The starting design is a nanobody with no well-defined position on its target, phosphatidylinositol 4-kinase gamma 6 (PI4KG6) from Arabidopsis thaliana. All structures and binding outcomes described here are computed, and none comes from an experiment.

Target sequence: GVEPIPVNGGLGGAYYFRDEKGQSVAIVKPTDEEPFAPNNPKGFVGKALGQPGLKPSVRVGETGFREVAAYLLDYDHFANVPPTALVKITHSVFNVNDGMDGNKSREKKKLVSSKIASFQKFVPHDFDASDHGTSSFPVASVHRIGILDIRILNTDRHGGNLLVKKLDDGGVGRFGQVELIPIDHGLCLPETLEDPYFEWIHWPQASIPFSEEELDYIQSLDPVKDCEMLRRELPMIREACLRVLVLCTVFLKEAAVFGLCLAEIGEMMTREFRAGEEEPSELEMLCIEAKRLTTEQDVLSP

Starting nanobody: EVQLVESGGGLVQPGGSLTLSCAASGFTFSEDYLAWYRQAPGKKRELVAGIYSGGSTYYMDSVKGRFTISRDNAKNSVYLQMNSLRAEDTAVYYCARGYSWDSLYEEGFDYWGQGTLVTVSS

Structure prediction before any mutation:
Amino acid sequence: GVEPIPVNGGLGGAYYFRDEKGQSVAIVKPTDEEPFAPNNPKGFVGKALGQPGLKPSVRVGETGFREVAAYLLDYDHFANVPPTALVKITHSVFNVNDGMDGNKSREKKKLVSSKIASFQKFVPHDFDASDHGTSSFPVASVHRIGILDIRILNTDRHGGNLLVKKLDDGGVGRFGQVELIPIDHGLCLPETLEDPYFEWIHWPQASIPFSEEELDYIQSLDPVKDCEMLRRELPMIREACLRVLVLCTVFLKEAAVFGLCLAEIGEMMTREFRAGEEEPSELEMLCIEAKRLTTEQDVLSP
Amino acid sequence: EVQLVESGGGLVQPGGSLTLSCAASGFTFSEDYLAWYRQAPGKKRELVAGIYSGGSTYYMDSVKGRFTISRDNAKNSVYLQMNSLRAEDTAVYYCARGYSWDSLYEEGFDYWGQGTLVTVSS
Repeated sequence: GVEPIPVNGGLGGAYYFRDEKGQSVAIVKPTDEEPFAPNNPKGFVGKALGQPGLKPSVRVGETGFREVAAYLLDYDHFANVPPTALVKITHSVFNVNDGMDGNKSREKKKLVSSKIASFQKFVPHDFDASDHGTSSFPVASVHRIGILDIRILNTDRHGGNLLVKKLDDGGVGRFGQVELIPIDHGLCLPETLEDPYFEWIHWPQASIPFSEEELDYIQSLDPVKDCEMLRRELPMIREACLRVLVLCTVFLKEAAVFGLCLAEIGEMMTREFRAGEEEPSELEMLCIEAKRLTTEQDVLSP
Repeated sequence: EVQLVESGGGLVQPGGSLTLSCAASGFTFSEDYLAWYRQAPGKKRELVAGIYSGGSTYYMDSVKGRFTISRDNAKNSVYLQMNSLRAEDTAVYYCARGYSWDSLYEEGFDYWGQGTLVTVSS
């Protein structure tokens, strides 16, 4: 038998699904088992689906479509996001907390649970970036992941969300021969500009200018087409999330043309903490000023 | 110009009900976040309830199950139905509006009404 295995790490429910040989093929995260969601198996309950979650601008039960969105936005697998889909899955392994299905019989609860979940291809790996020195990571890999993180305003890009896979390409003793795989995109595309978390800001690779190939990729991005695609593929996605995507993509394109490197762009998007309070990021200040100018134009038109 | 005008406040007995209304002008209710805050004498202003453009709602713990926030985008209005009122609900209630980059936190609201007083007296 090949039963899914619950994952011990993280704050939400997650499961390794395996093939008939017992090899992991997918990681499945049910939307109602997220942190604070009703069926969270790790005790982090107390909110209804659609209420503000770990991040105020990311609602409980809505990280699954964000996982899929990150994959769909990763054109040509540029950042190397594993294939991800939003699926409906029925399986008895899924957690159901007492009283969450108050109208269902006990027998139905024990037999089968049908849930909406993100379904992501499992990627074999050796460790994550929190367990490894980062200075040897390929510059292009860091840049490509950073470009995606900026576009989606990722609020959770820490070393634990970057898988590291050693490449075996002939045993030539090639230093820096690792593949980076970004995962855990459930806290991207917030409904408002929010303080991102980009651990790579401090990595040496982020201070190296973008290559010509990377600049071409950035300039080819079209946030209007991104939104059209996301509305089609993820019709539940909120327009507020799409506005954040547009704003961050436009900012990235303009900053890259101006000659800013990955670290500089990330710094402009990050809030600073001083005197016990957060200050708006430079990007947020630009948006506030742009809104003020638009309002002045409306007032001047009696 | 953008304006928020609250109404419906007044004196009510404990256990009674009130409906607060907030009418907006000078902008279109669509993608914004709308909220009710309150401030009792000697206390800081606190979030009571909020509603996203998609219909999702938030309530502070002490009012959950007693208060209901709703919005009517066609009328450019937001409402707070307050049931089972208690003396501790006595406060000036404020309607607030934020843009798409706003959060449930007070800093995310850029337009505020003048407030309407609710007094719950035994």

Residues are numbered sequentially along each chain, not by an antibody scheme.

## Trial 1

Y52M + S100W leaves predicted binding unchanged, as poor as at the start. CDR2 trades an aromatic ring for a flexible side chain and CDR3 gains a bulky indole, but the nanobody still has no reliable placement. The starting design remains the running best.

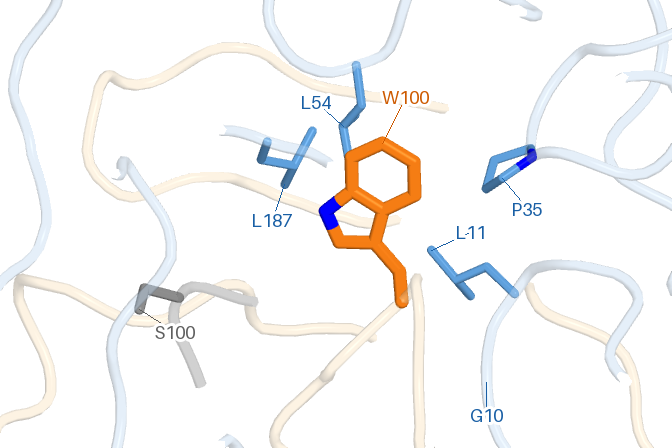
S100W near target Leu11, Pro35 and Leu54, with the old binder overlaid on the new pose, the old side chain gray, the new one orange and target residues blue. In every panel, a dashed line is a polar contact in that particular model; the discussion ignores those that don't recur across predictions.

## Trial 2

With T57Y + D102T, the design ranks no higher than the start. Adding a ring to CDR2 and removing a negative charge from CDR3 leaves the binding site unresolved, and the pair is dropped.

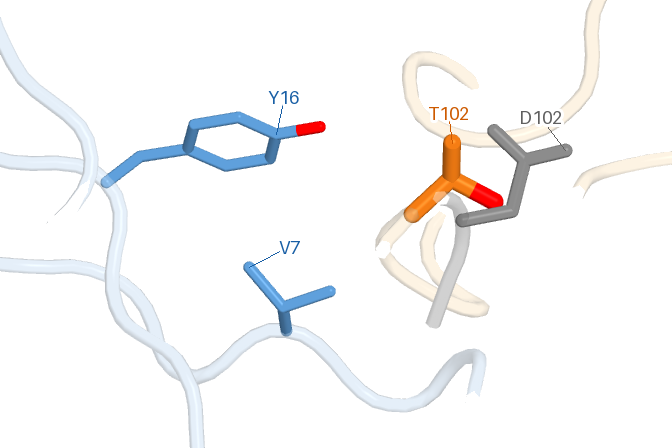
D102T near target Val7 and Tyr16, with the old binder overlaid on the new pose.

## Trial 3

Y58V + R97A ranks better and becomes the running best. Both side chains shrink, and the base of CDR3 loses a positive charge. The placement is still uncertain, so contacts cannot explain the gain, and neither mutation can be credited alone.

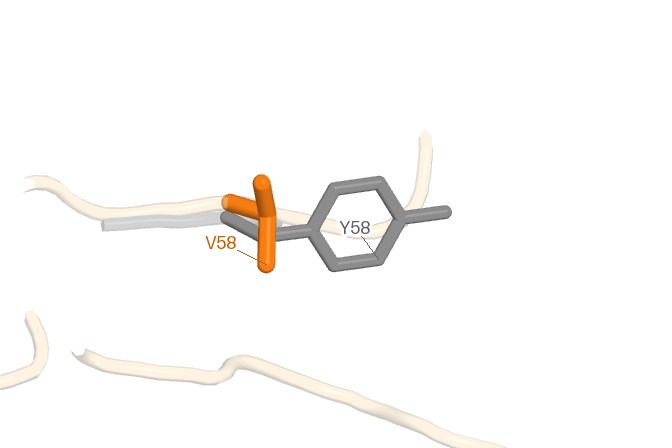
Y58V, with the old binder overlaid on the new pose and no target residue close enough to draw.

## Trial 4

Predicted binding is reduced by F29V + Y52F, which is discarded. The pair shrinks a hydrophobic residue in CDR1 and removes a hydroxyl from CDR2. Without a dependable pose, the cause of the loss is unknown.

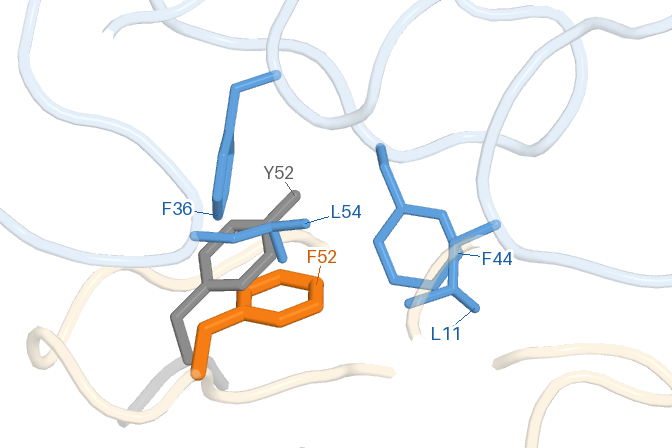
Y52F near target Leu11, Phe36, Phe44 and Leu54, with the old binder overlaid on the new pose.

## Trial 5

F29V + E107L ranks lower than the running best. Here the CDR1 mutation accompanies a swap from acidic to hydrophobic in CDR3. No clear interface emerges, and neither mutation is kept.

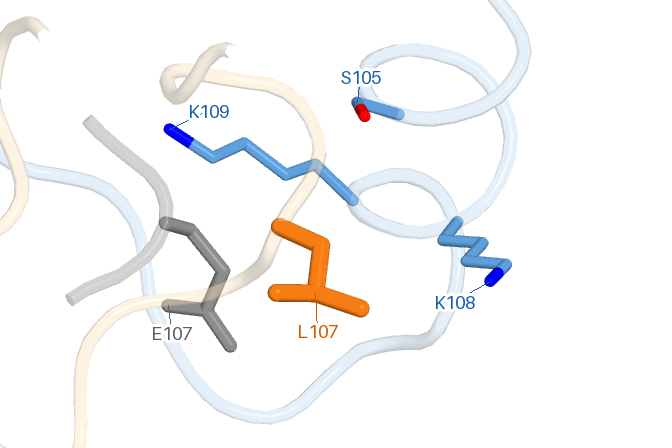
E107L near target Ser105, Lys108 and Lys109, with the old binder overlaid on the new pose.

## Trial 6

For F29V + G98P, predicted affinity is lower, so the running best stands. Proline restricts the backbone where glycine allows CDR3 to flex, which may be costly, but the pose is unsettled and the effect cannot be separated from that of F29V.

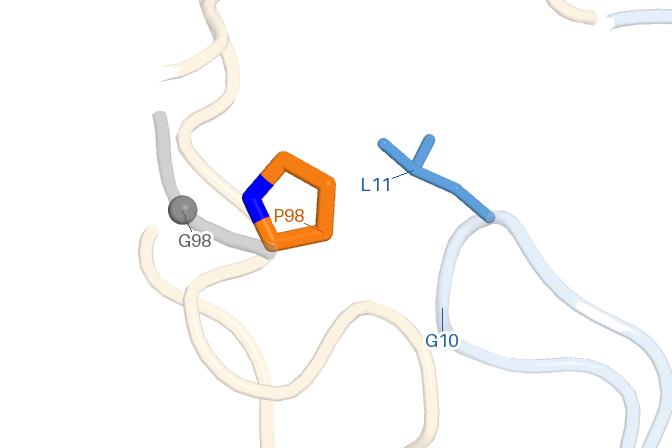
G98P near target Gly10 and Leu11, with the old binder overlaid on the new pose.

## Trial 7

M60A + D102T + S103A + E106Y makes the modelled interaction far stronger, and all four mutations enter the running best. The nanobody now adopts a defined pose. In CDR3, Tyr106 lies against target Lys115 and Ile116 and hydrogen-bonds to the latter's backbone, while Thr102 grazes target Thr31 and Leu49. The binder's Ala60, in the framework, and Ala103 make no lasting contact.

Tyrosine plausibly suits this patch because its ring can cover nonpolar side-chain carbons while the residue also forms hydrogen bonds. Removing acidic groups may also make CDR3 easier to bury. Since the mutations arrive together, the gain belongs to the set.

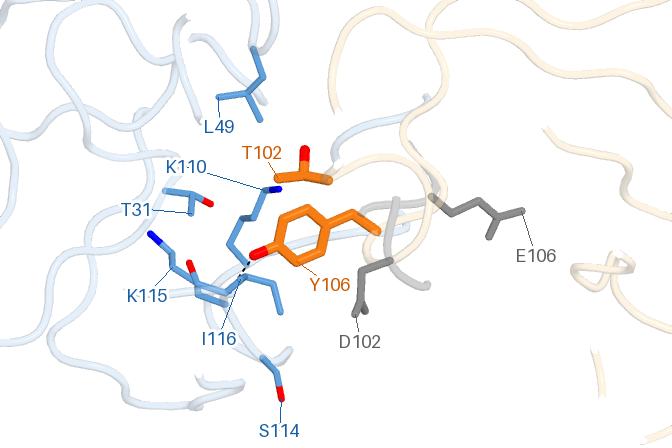
E106Y and D102T near target Thr31, Leu49, Lys115 and Ile116, with the old binder overlaid on the new pose.

## Trial 8

F29V + A60M + A103S probably ranks worse and is not adopted. The last two mutations restore starting residues. None of these positions steadily touches the target before or after, so contacts do not account for the apparent loss.

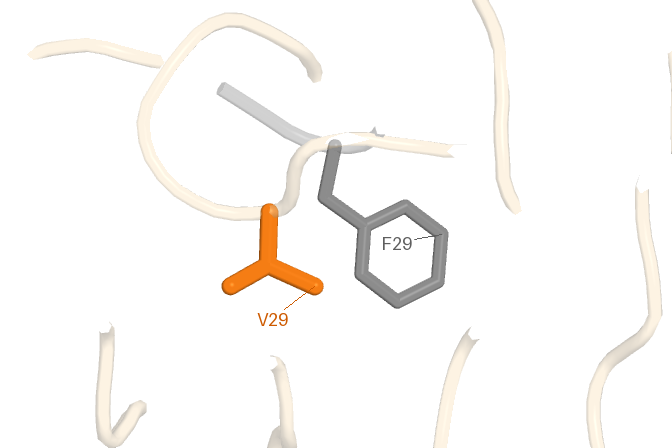
F29V, with no target residue close enough to draw.

## Trial 9

After F29V + V58T + A103S, predicted binding is essentially unchanged, and the running best stays. The binder's Thr58 and Ser103 add hydroxyls, but all three positions remain without a steady partner on the target, which may be why the combination is tolerated.

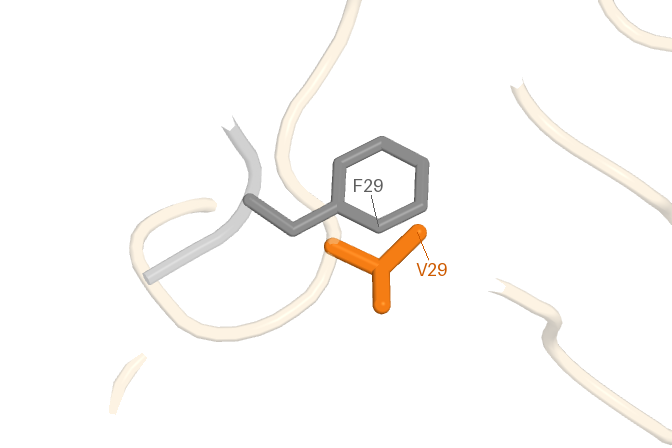
F29V, with no target residue within drawing range.

## Trial 10

S100W alone weakens the modelled interaction and is rejected. In CDR3, Ser100 rests against target Leu49, whereas Trp100 meets target Met236 in a shifted pose. Binder Tyr33 loses its hydrogen bond to the backbone of target Met236 and its packing against target Arg238. The backbone hydrogen bond between binder Glu31 and that arginine also disappears.

In exchange, binder Glu31 forms a salt bridge with the arginine, binder Ser56 hydrogen-bonds to the backbone of target Arg231, and binder Tyr99 covers target Leu49. Tryptophan seems too large for the original arrangement, and the new contacts apparently fail to repay what is lost.

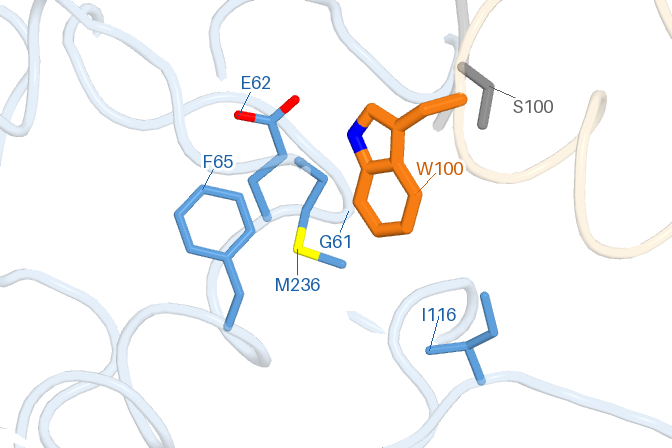
S100W near target Glu62, Phe65, Ile116 and Met236, with the old binder overlaid on the new pose.

## Trial 11

With F29V by itself, predicted affinity is higher, giving a new running best. Neither phenylalanine nor valine at this position holds a target contact, but nearby in CDR1, Asp32 gains salt bridges with target Arg59 and Arg238. The benefit is presumably indirect, with the smaller side chain letting the loop settle differently. Earlier combinations containing F29V bring no gain, which suggests that companion mutations or a different background can mask a useful one.

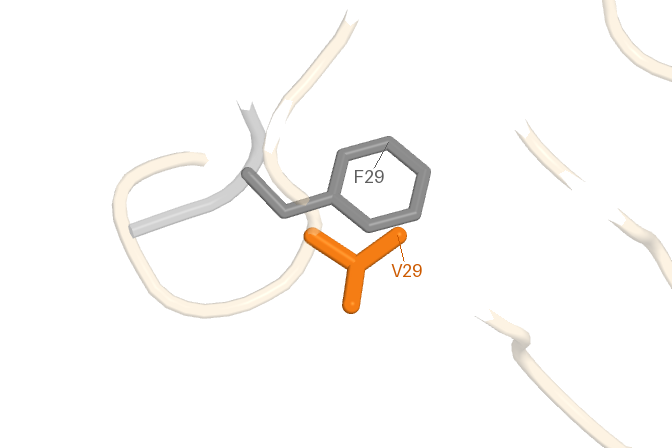
The F29V side chains, with no target residue near enough to show.

## Trial 12

E31D + A103S + L104F ranks slightly lower and is set aside. The binder's shorter Asp31 keeps the backbone hydrogen bond to target Arg238, and its positions 103 and 104 still make no steady contact. Binder Tyr106 even gains packing against target Leu49, so the contacts leave the small decline unexplained.

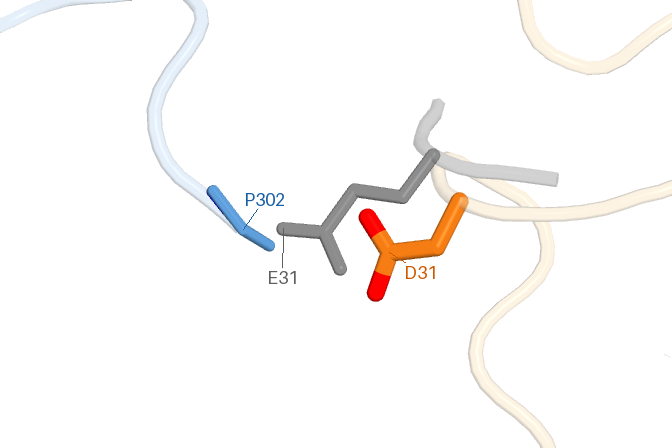
E31D with target Pro302.

## Trial 13

A60M + A103S + L104F leaves predicted affinity about level, and the running best is retained. Neither the old nor the new residues engage the target consistently, so the added hydrophobic bulk probably has little to act on.

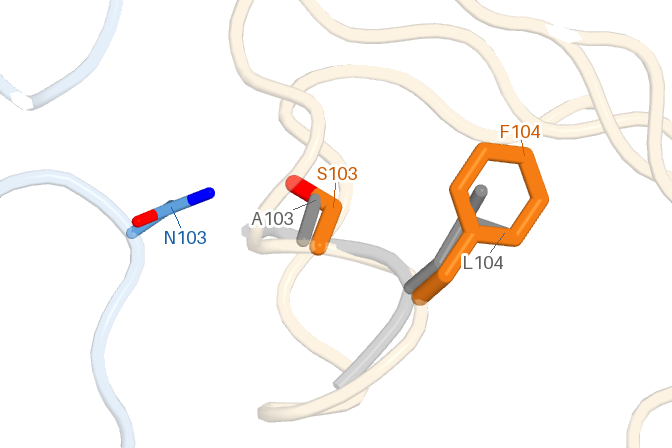
A103S and L104F with target Asn103.

## Trial 14

The design carrying E31D + D32N + A103S ranks about the same and does not replace the running best. Binder Asp31 preserves the backbone hydrogen bond to target Arg238 but sits near the like charge of target Glu191. The binder's neutral Asn32 gives up the salt bridges and only brushes target Arg59 and Arg238. That this costs so little suggests the bridges are dispensable, and they may not explain the benefit of F29V.

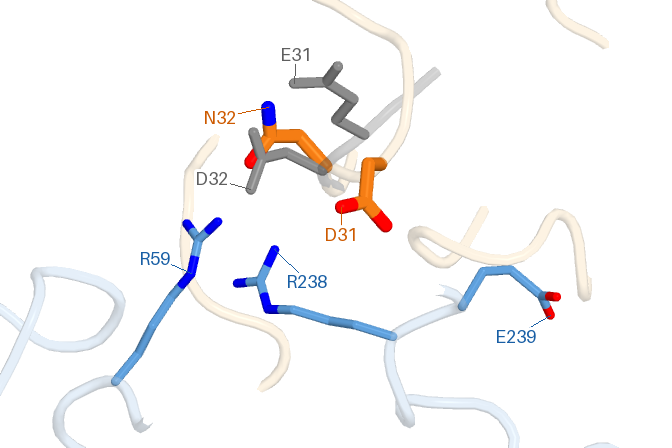
E31D and D32N with target Arg59, Arg238 and Glu239.

## The final design and what the predictions favor

The best design overall comes from trial 11 and carries F29V + Y58V + M60A + R97A + D102T + S103A + E106Y. It ranks far better than the start, with an interface predicted at moderate confidence.

Final nanobody: EVQLVESGGGLVQPGGSLTLSCAASGFTVSEDYLAWYRQAPGKKRELVAGIYSGGSTVYADSVKGRFTISRDNAKNSVYLQMNSLRAEDTAVYYCAAGYSWTALYYEGFDYWGQGTLVTVSS

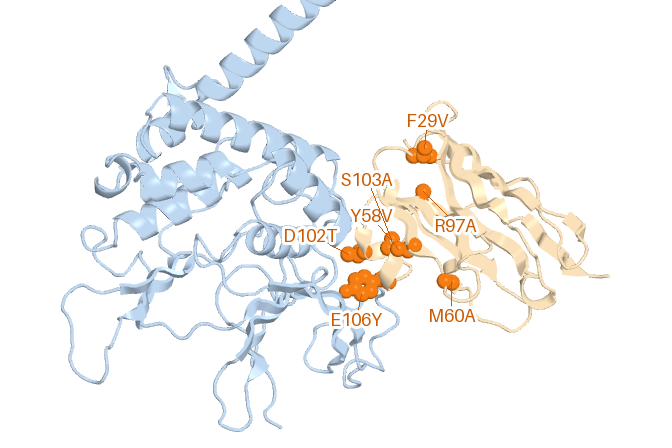
The final complex, with the target pale blue, the binder pale orange and side chains that differ from the start as orange spheres.

The predictions favor an aromatic-rich CDR3. Its Trp101 nestles among target Thr31, Glu62, Phe65, Ile116 and Met236 and hydrogen-bonds to the backbone of target Gly61. Its Tyr105 and Tyr106 cover target Ile116, with Tyr106 also reaching target Lys115, while its Tyr99 lies against target Gly50. Small, uncharged residues at binder positions 100 and 102 fit beside target Leu49.

The other loops hold the target stretch from Pro235 to Arg238, through Tyr52 and Ser56 in CDR2 and Glu31, Asp32 and Tyr33 in CDR1. Here the models feature aromatic packing and backbone hydrogen bonds, while the charge at binder position 32 appears optional. Several of these roles, including that of binder Trp101, rest on the modelled structure alone.

Away from direct contact, the predictions prefer valine to phenylalanine at binder position 29 once the pose is established, and support Val58 with Ala97 as a pair. They disfavor tryptophan at position 100 and, less certainly because these are only tested in combination, proline at 98 and acidic residues at 102 and 106.